Fitting a nanobody to a bacterial thioredoxin-like protein

A surface that mixes methionines and valines with polar loop backbone poses a chemical problem: a binder must cover the greasy side chains without leaving buried polar groups short of hydrogen bonds. The target here, a bacterial thioredoxin-like fold domain-containing protein, has such a surface. All structures and outcomes are computed rather than measured, with each effect judged by comparing the scores of predicted interfaces.

Target sequence: MALFGKKKEEVKTEPTCACNGSTEVFEAEGCCGSAENTVTSIKVLGAGCKSCHEQYENAKKAVADLGLPVEVEYITDMEKVTAYGVMSMPALVVNEKVVSMGKVLKSAEVIKLFGKLGF

Starting nanobody: QVQLVESGGGLVQAGGSLRLSCAASESLSSLLPMGWFRQAPGPEREFVATIDLGGGPPYYRNSVKGRFTISRDNAKNTVYLQMNNMKPEDTAVYYCAAQRPGDEDEYIPDIYWGQGTQVTVSS

Predicted complex (target, then binder):
């Protein structure tokens, strides 16, 4: 029984940081700090296609594996979706910023992306 | 450097039709998704329609669904927007847009924009 309900899978990517934007590629820890150190919201934007459902499930698994205390929202209203300025779906939105579009990221890839963004 | 050239804009009476064309300088297989946005007076371009290489259905803004149809002709490297039953609120500069699929580590590819074509719907 997991008392805290969270368990992080380790991300295999070595921390390497290029301080040219929120990336995980760097030679020293913590140099690519961003104002967004804590994930407060996660959304998957999609029109209900198979790829969009897959991205939603993969994002949920990544959140569970990282033990993040947020719930992934699945947004299918095209007016809301296009208000984020995306041209392709699925799209992944973290803290109201689009961080991926037009790709279906596996849960490991979502975890890698969160690491690149400094979460 | 991708170039997108829109054509087909102009003046049309309410209830009329226009077809916009967007000719790309390279193969559509390297530029999907492609789409149409429009800008009336105001700060932001609004989404109209997109079409993707992956073969899924096109996506439309709710206010144009059933009236506008996006399509493509890969042999001509051209994307079209067929606009039927046009209304004065469709008056805008219409922009063609395209993305290039990113490299493995590029999650937000740049958007390439055309110059825009004016569409005016008179009552």
């Amino acid at each position: 029984m997991a008392l805290f309900g969270k368990k992080k899978e380790e991300v295999k990517t070595e921390p390497t940081c290029a301080c040219n934007g929120s990336t995980e590629v760097f030679e020293a820890e913590g140099c690519c700090g961003s104002a967004e150190n804590t994930v407060t919201s996660i959304k998957v934007l999609g029109a209900g296609c198979k790829s969009c459902h897959e991205q939603y499930e993969n994002a949920k698994k990544a959140v569970a594996d990282l033990g993040l205390p947020v719930e992934v929202e699945y947004i299918t209203d095209m007016e809301k979706v296009t208000a984020y300025g995306v041209m392709s779906m699925p799209a992944l939105v973290v803290n109201e910023k689009v961080v991926s579009m037009g790709k279906v990221l596996k849960s490991a890839e979502v975890i890698k992306l969160f690491g690149k963004l400094g979460f | 450097q991708v170039q997108l050239v829109e054509s087909g804009g102009g003046l049309v009476q309410a209830g009329g039709s226009l077809r916009l064309s967007c000719a790309a300088s390279e193969s559509l297989s390297s530029l999907l998704p492609m789409g149409w946005f429009r800008q009336a007076p105001g700060p932001e371009r609004e989404f109209v329609a997109t079409i993707d290489l992956g073969g899924g259905p096109p996506y439309y803004r709710n206010s144009v669904k059933g009236r506008f149809t996006i399509s493509r002709d890969n042999a001509k490297n051209t994307v079209y927007l067929q606009m039927n039953n046009m209304k004065p609120e469709d008056t805008a500069v219409y922009y063609c847009a395209a993305q290039r699929p990113g490299d493995e580590d590029e999650y937000i590819p740049d958007i390439y924009w055309g110059q825009g074509t004016q569409v005016t719907v008179s009552s």

Numbering is sequential along each chain and follows no antibody scheme. In the starting model, binder P33, F37, T50, A97, Q99 and I111 surround target M87, while binder Y107 and I108, in the CDR3 loop, lie along the target strand V98 to M101. Each variant is made from and compared with the current lead, initially this design.

E106Y with D110P is superior to the start by the score. In CDR3, E106 made a backbone hydrogen bond to target K103; in a shifted pose, the tyrosine lies against target L113, K116 and L117, whose aliphatic carbons plausibly suit its ring. Binder position 110 has no steady contact either way, though proline may stiffen the loop. Both substitutions carry forward.

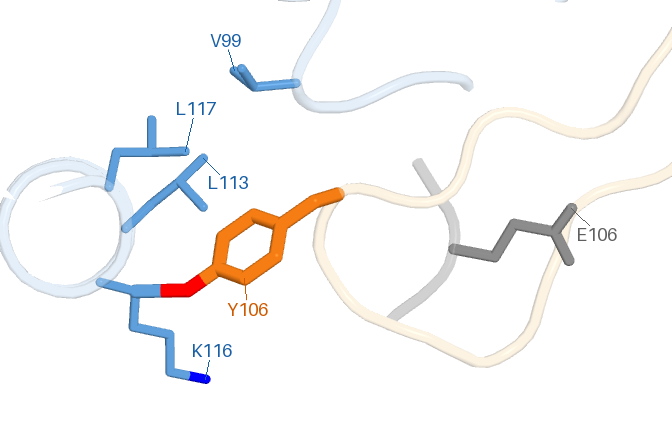
E106Y near target L113, K116 and L117, with the old side chain gray, the new one orange and target residues blue. These views use one predicted model apiece and draw its polar contacts as dashes; the text counts only contacts that most of the models share.

D52F with I111L is far inferior by the score. D52, in CDR2, hydrogen-bonded to target S88, and I111, in CDR3, rested on target G85 and M87. The variant cannot be placed reliably, so crowding of that target loop is only a guess.

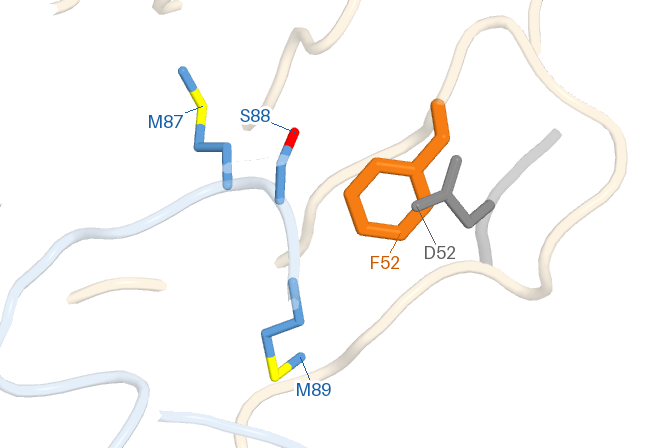
D52F beside target M87, S88 and M89.

By the score, Y59W with Q99K is inferior. The pose moves, and the larger CDR2 ring leaves target A47 for V86, M87 and S88, keeping M78 and M89. Binder Q99 hydrogen-bonded to the backbone of target G85 and M87, whereas lysine only touches target M101. Losing those bonds may outweigh the broader ring contact.

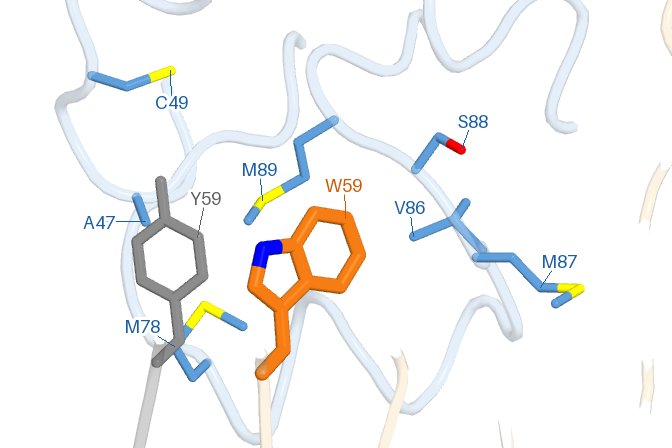
Y59W among target A47, M78 and V86 to M89.

A98F with P101M leaves the score about level. Binder position 98 grazes target M87 as either residue, and the new CDR3 methionine reaches target M101. The added nonpolar contact brings no evident net gain, and neither substitution is kept.

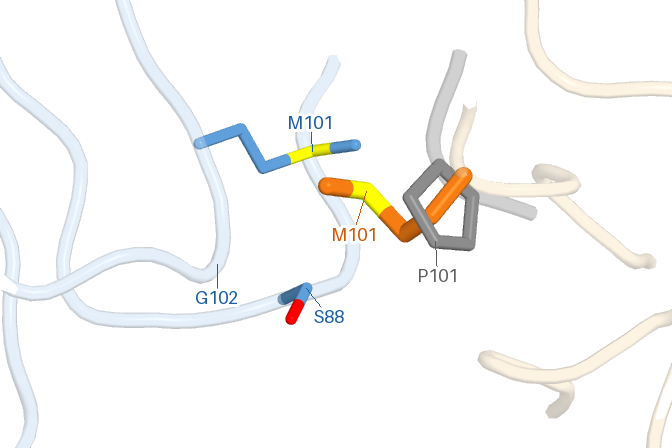
P101M near target S88, M101 and G102.

L31F with P33A, both in CDR1, also scores on a par with the current lead and is set aside. Binder position 31 finds no steady partner, and alanine retains proline's contacts with target M87 and S88. Target S88 gains a contact with binder L32 but loses its hydrogen bond to binder D52, which suggests that this bond is dispensable.

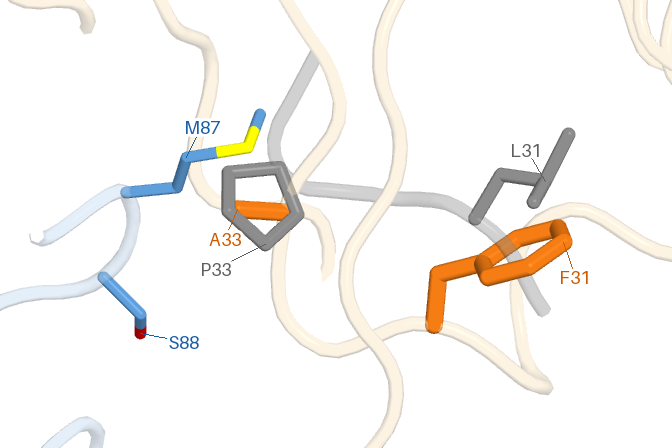
P33A and L31F with target M87 and S88.

P33Q with D52L proves far inferior by the score. Binder P33 sat against target M87 and S88, and binder D52 bonded to that serine. No dependable pose emerges to show the new contacts, but glutamine may be too long here, or leucine a poor replacement for a polar residue.

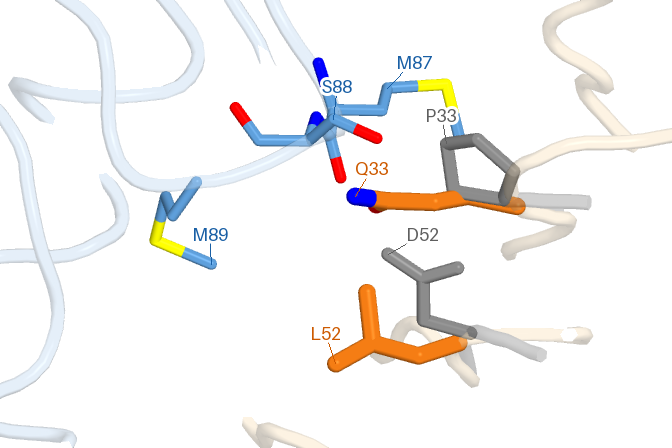
P33Q and D52L beside target M87, S88 and M89.

Pairing P33A with P58T gives a variant superior by the score, and both substitutions enter the current lead. Alanine keeps target M87 but releases S88, while binder L32 settles against target S88 and M101. Position 58, in CDR2, has no steady contact before or after. Since P33A brought no gain alongside L31F, its partner substitution appears to matter, perhaps through loop shape.

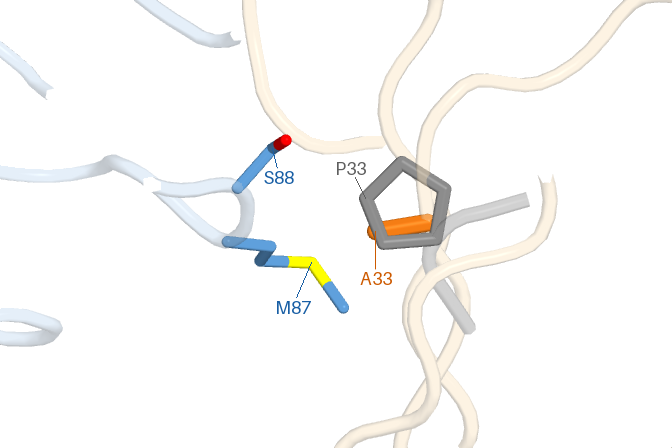
P33A next to target M87 and S88.

The score rates G35W with I108L far inferior. Binder G35 only brushed target M87; tryptophan contacts target M78, T82, V86 and M87 and bonds to the M87 backbone. Leucine covers the target strand much as isoleucine did. However, the pose shifts and binder A33 and A97 lose target M87, suggesting that the bulky ring disrupts the pocket around it.

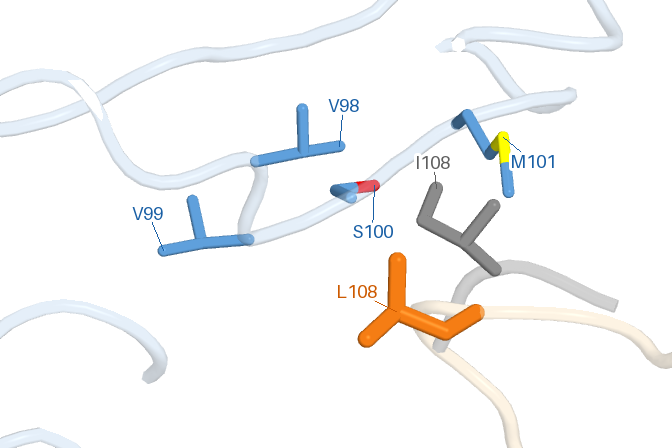
I108L along target V98, V99, S100 and M101.

M34Y with Q99V is likewise far inferior by the score. Position 34, in CDR1, stays marginal to the interface. Valine preserves glutamine's packing on target M87 and M101, but its side chain cannot bond to the target backbone, a likely cost. In the altered pose, framework residues F37 and F47 also lose target T82 and M78, respectively.

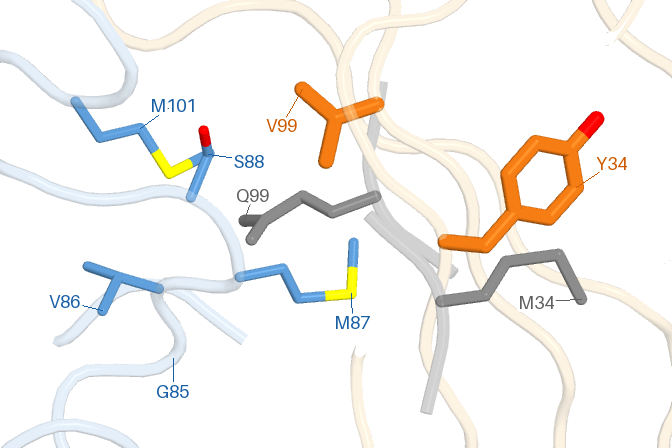
Q99V and M34Y near target G85 to S88 and M101.

Y59M with Q99F comes out far inferior by the score. It removes the ring that lay on target A47, M78 and M89, together with the amide that bonded to the target loop. Either loss could matter, but the pose is too uncertain to say.

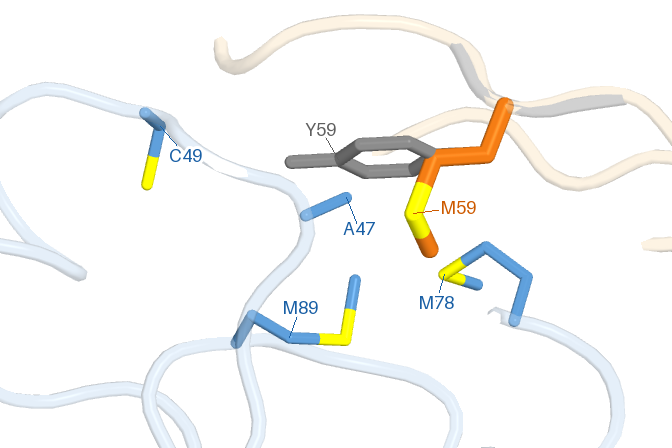
Y59M near target A47, C49, M78 and M89.

L32S with P109S is superior by the score and becomes the current lead. In CDR1, leucine touched target S88 and M101; serine gives up the methionine and hydrogen-bonds to S88. Binder position 109 still only skims target M101. As the pose adjusts, binder Q99 and R100 also gain hydrogen bonds to target S88. This polar network plausibly outweighs a lost salt bridge between binder D105 and target K103.

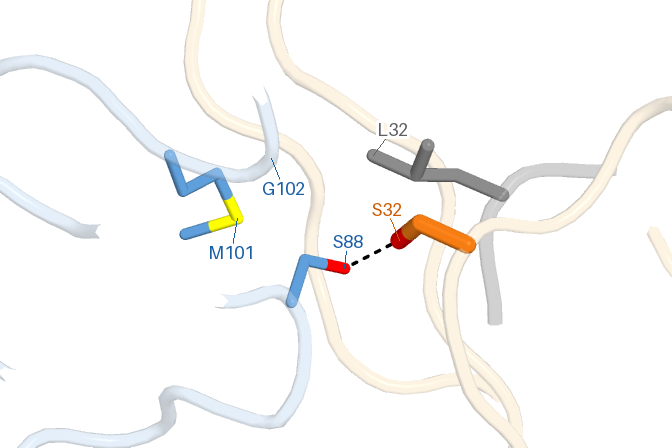
L32S beside target S88, M101 and G102.

Combining S32L with I108D is inferior by the score. Leucine regains target M101, but much of the network around target S88 dissolves. Binder I108 covered target V98 to M101, whereas aspartate makes no lasting contact, as might be expected of a charge facing a largely nonpolar patch.

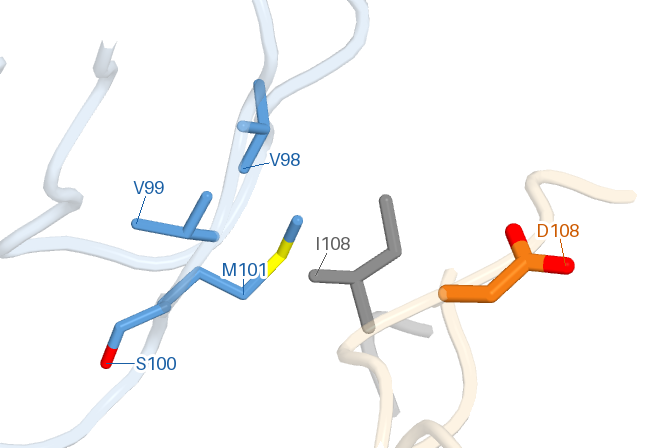
I108D with target V98, V99, S100 and M101.

The score also finds A33I with D105M inferior. Isoleucine adds target S88 to alanine's contact with M87, while binder S32 stops packing on that serine, hinting at competition for space. The CDR3 methionine merely grazes target K116, where aspartate had no steady partner.

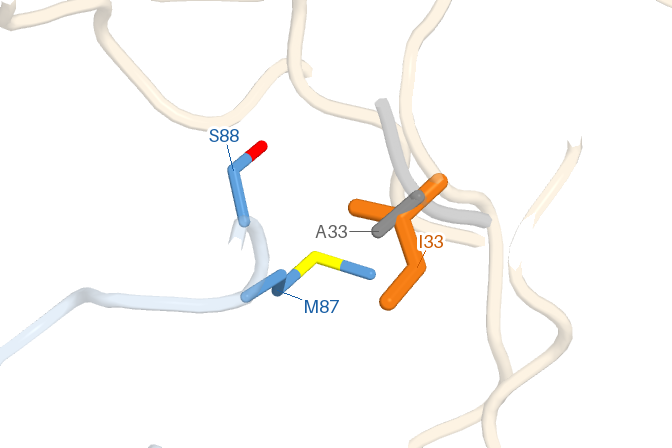
A33I next to target M87 and S88.

G35E with Y106D is far inferior by the score. Binder G35 lay at the edge of target M87, and Y106, in the current lead, rests on target F4. Carboxylates probably suit neither nonpolar setting, although there is no trustworthy pose to confirm this.

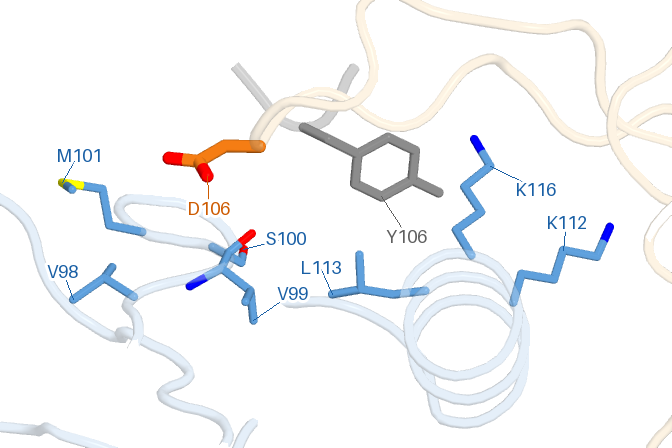
Y106D with target V98 to M101, K112, L113 and K116.

With S32H and Y106W, the design is inferior by the score. Histidine still touches target S88 but hydrogen-bonds to the backbone of target G102 instead, and binder Q99 loses its packing on target S88. Tryptophan trades target F4 for K103. Both larger side chains find partners, though apparently a less useful set.

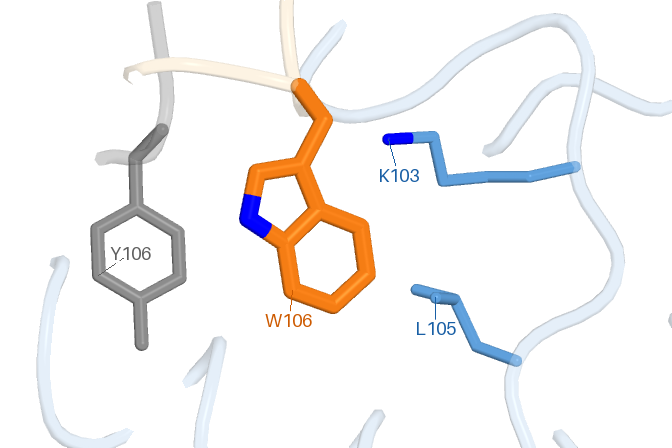
Y106W near target K103 and L105.

G102Y with I111V, both in CDR3, is inferior by the score. Binder G102 formed a backbone-to-backbone hydrogen bond with target M101; tyrosine replaces it with packing on target S100, M101 and K103. Valine retains target G85 and M87, but contacts around target S88 thin out. Glycine may allow a loop shape that tyrosine disfavors.

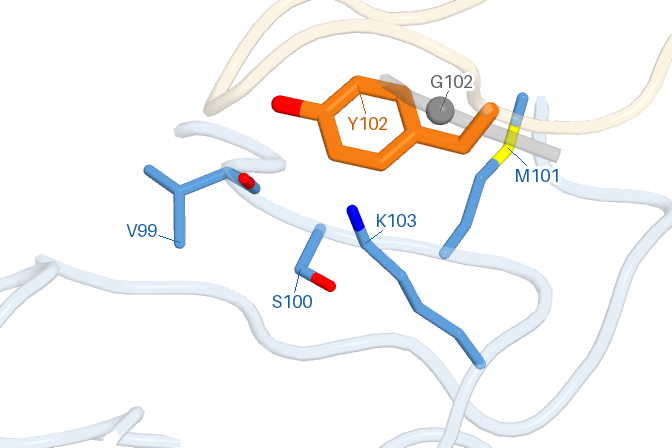
G102Y beside target V99, S100, M101 and K103.

By the score, Q99M with E104Y is far inferior. Methionine still lies against target M87 and M101 but forfeits glutamine's hydrogen bonds to target G85, M87 and S88, and binder S32 and R100 lose their bonds to that serine too. Binder position 104 remains peripheral, so the missing amide is the likelier cause.

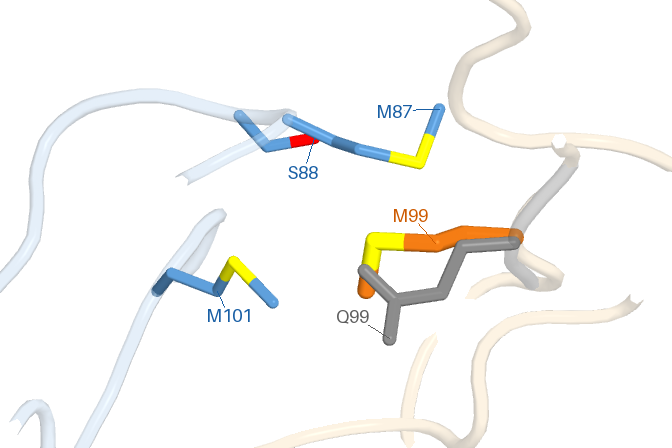
Q99M among target M87, S88 and M101.

The best design overall carries L32S, P33A, P58T, E106Y, P109S and D110P. It is far superior to the start by the score, and its interface is predicted with moderate confidence.

Final sequence: QVQLVESGGGLVQAGGSLRLSCAASESLSSLSAMGWFRQAPGPEREFVATIDLGGGPTYYRNSVKGRFTISRDNAKNTVYLQMNNMKPEDTAVYYCAAQRPGDEDYYISPIYWGQGTQVTVSS

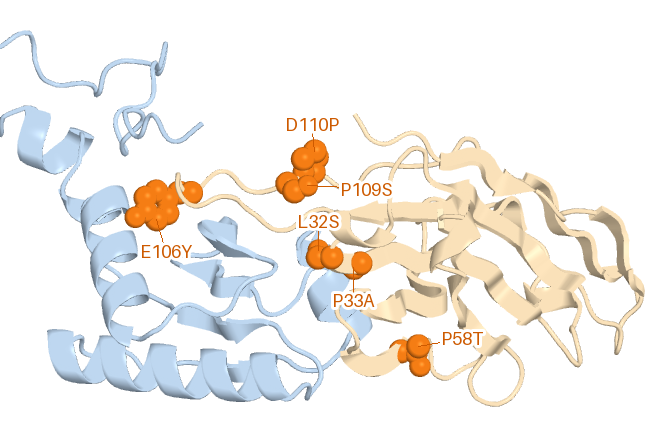
The final complex, with the target pale blue, the binder pale orange and side chains that differ from the start as orange spheres.

The predictions favor a binder that encloses the side chain of target M87 while hydrogen-bonding to the loop that carries it. Binder A33, F37, A97 and I111 form the enclosure, and glutamine at 99, serine at 32 and R100 supply the bonds. On one flank, aromatic binder F47 and Y59 cover the region around target M78. On the other, nonpolar binder I108 and the backbone of binder G102 hold the target strand, while binder Y106 meets target F4.

Because substitutions came in pairs, individual preferences remain inferences. Still, the predictions favor keeping binder positions 33 and 35 small, and they argue against replacing Q99 or G102, putting large nonpolar residues at 52, or placing acids at 35, 106 or 108. Extra contact alone earns little in these models when it disturbs the fit around target M87 and S88.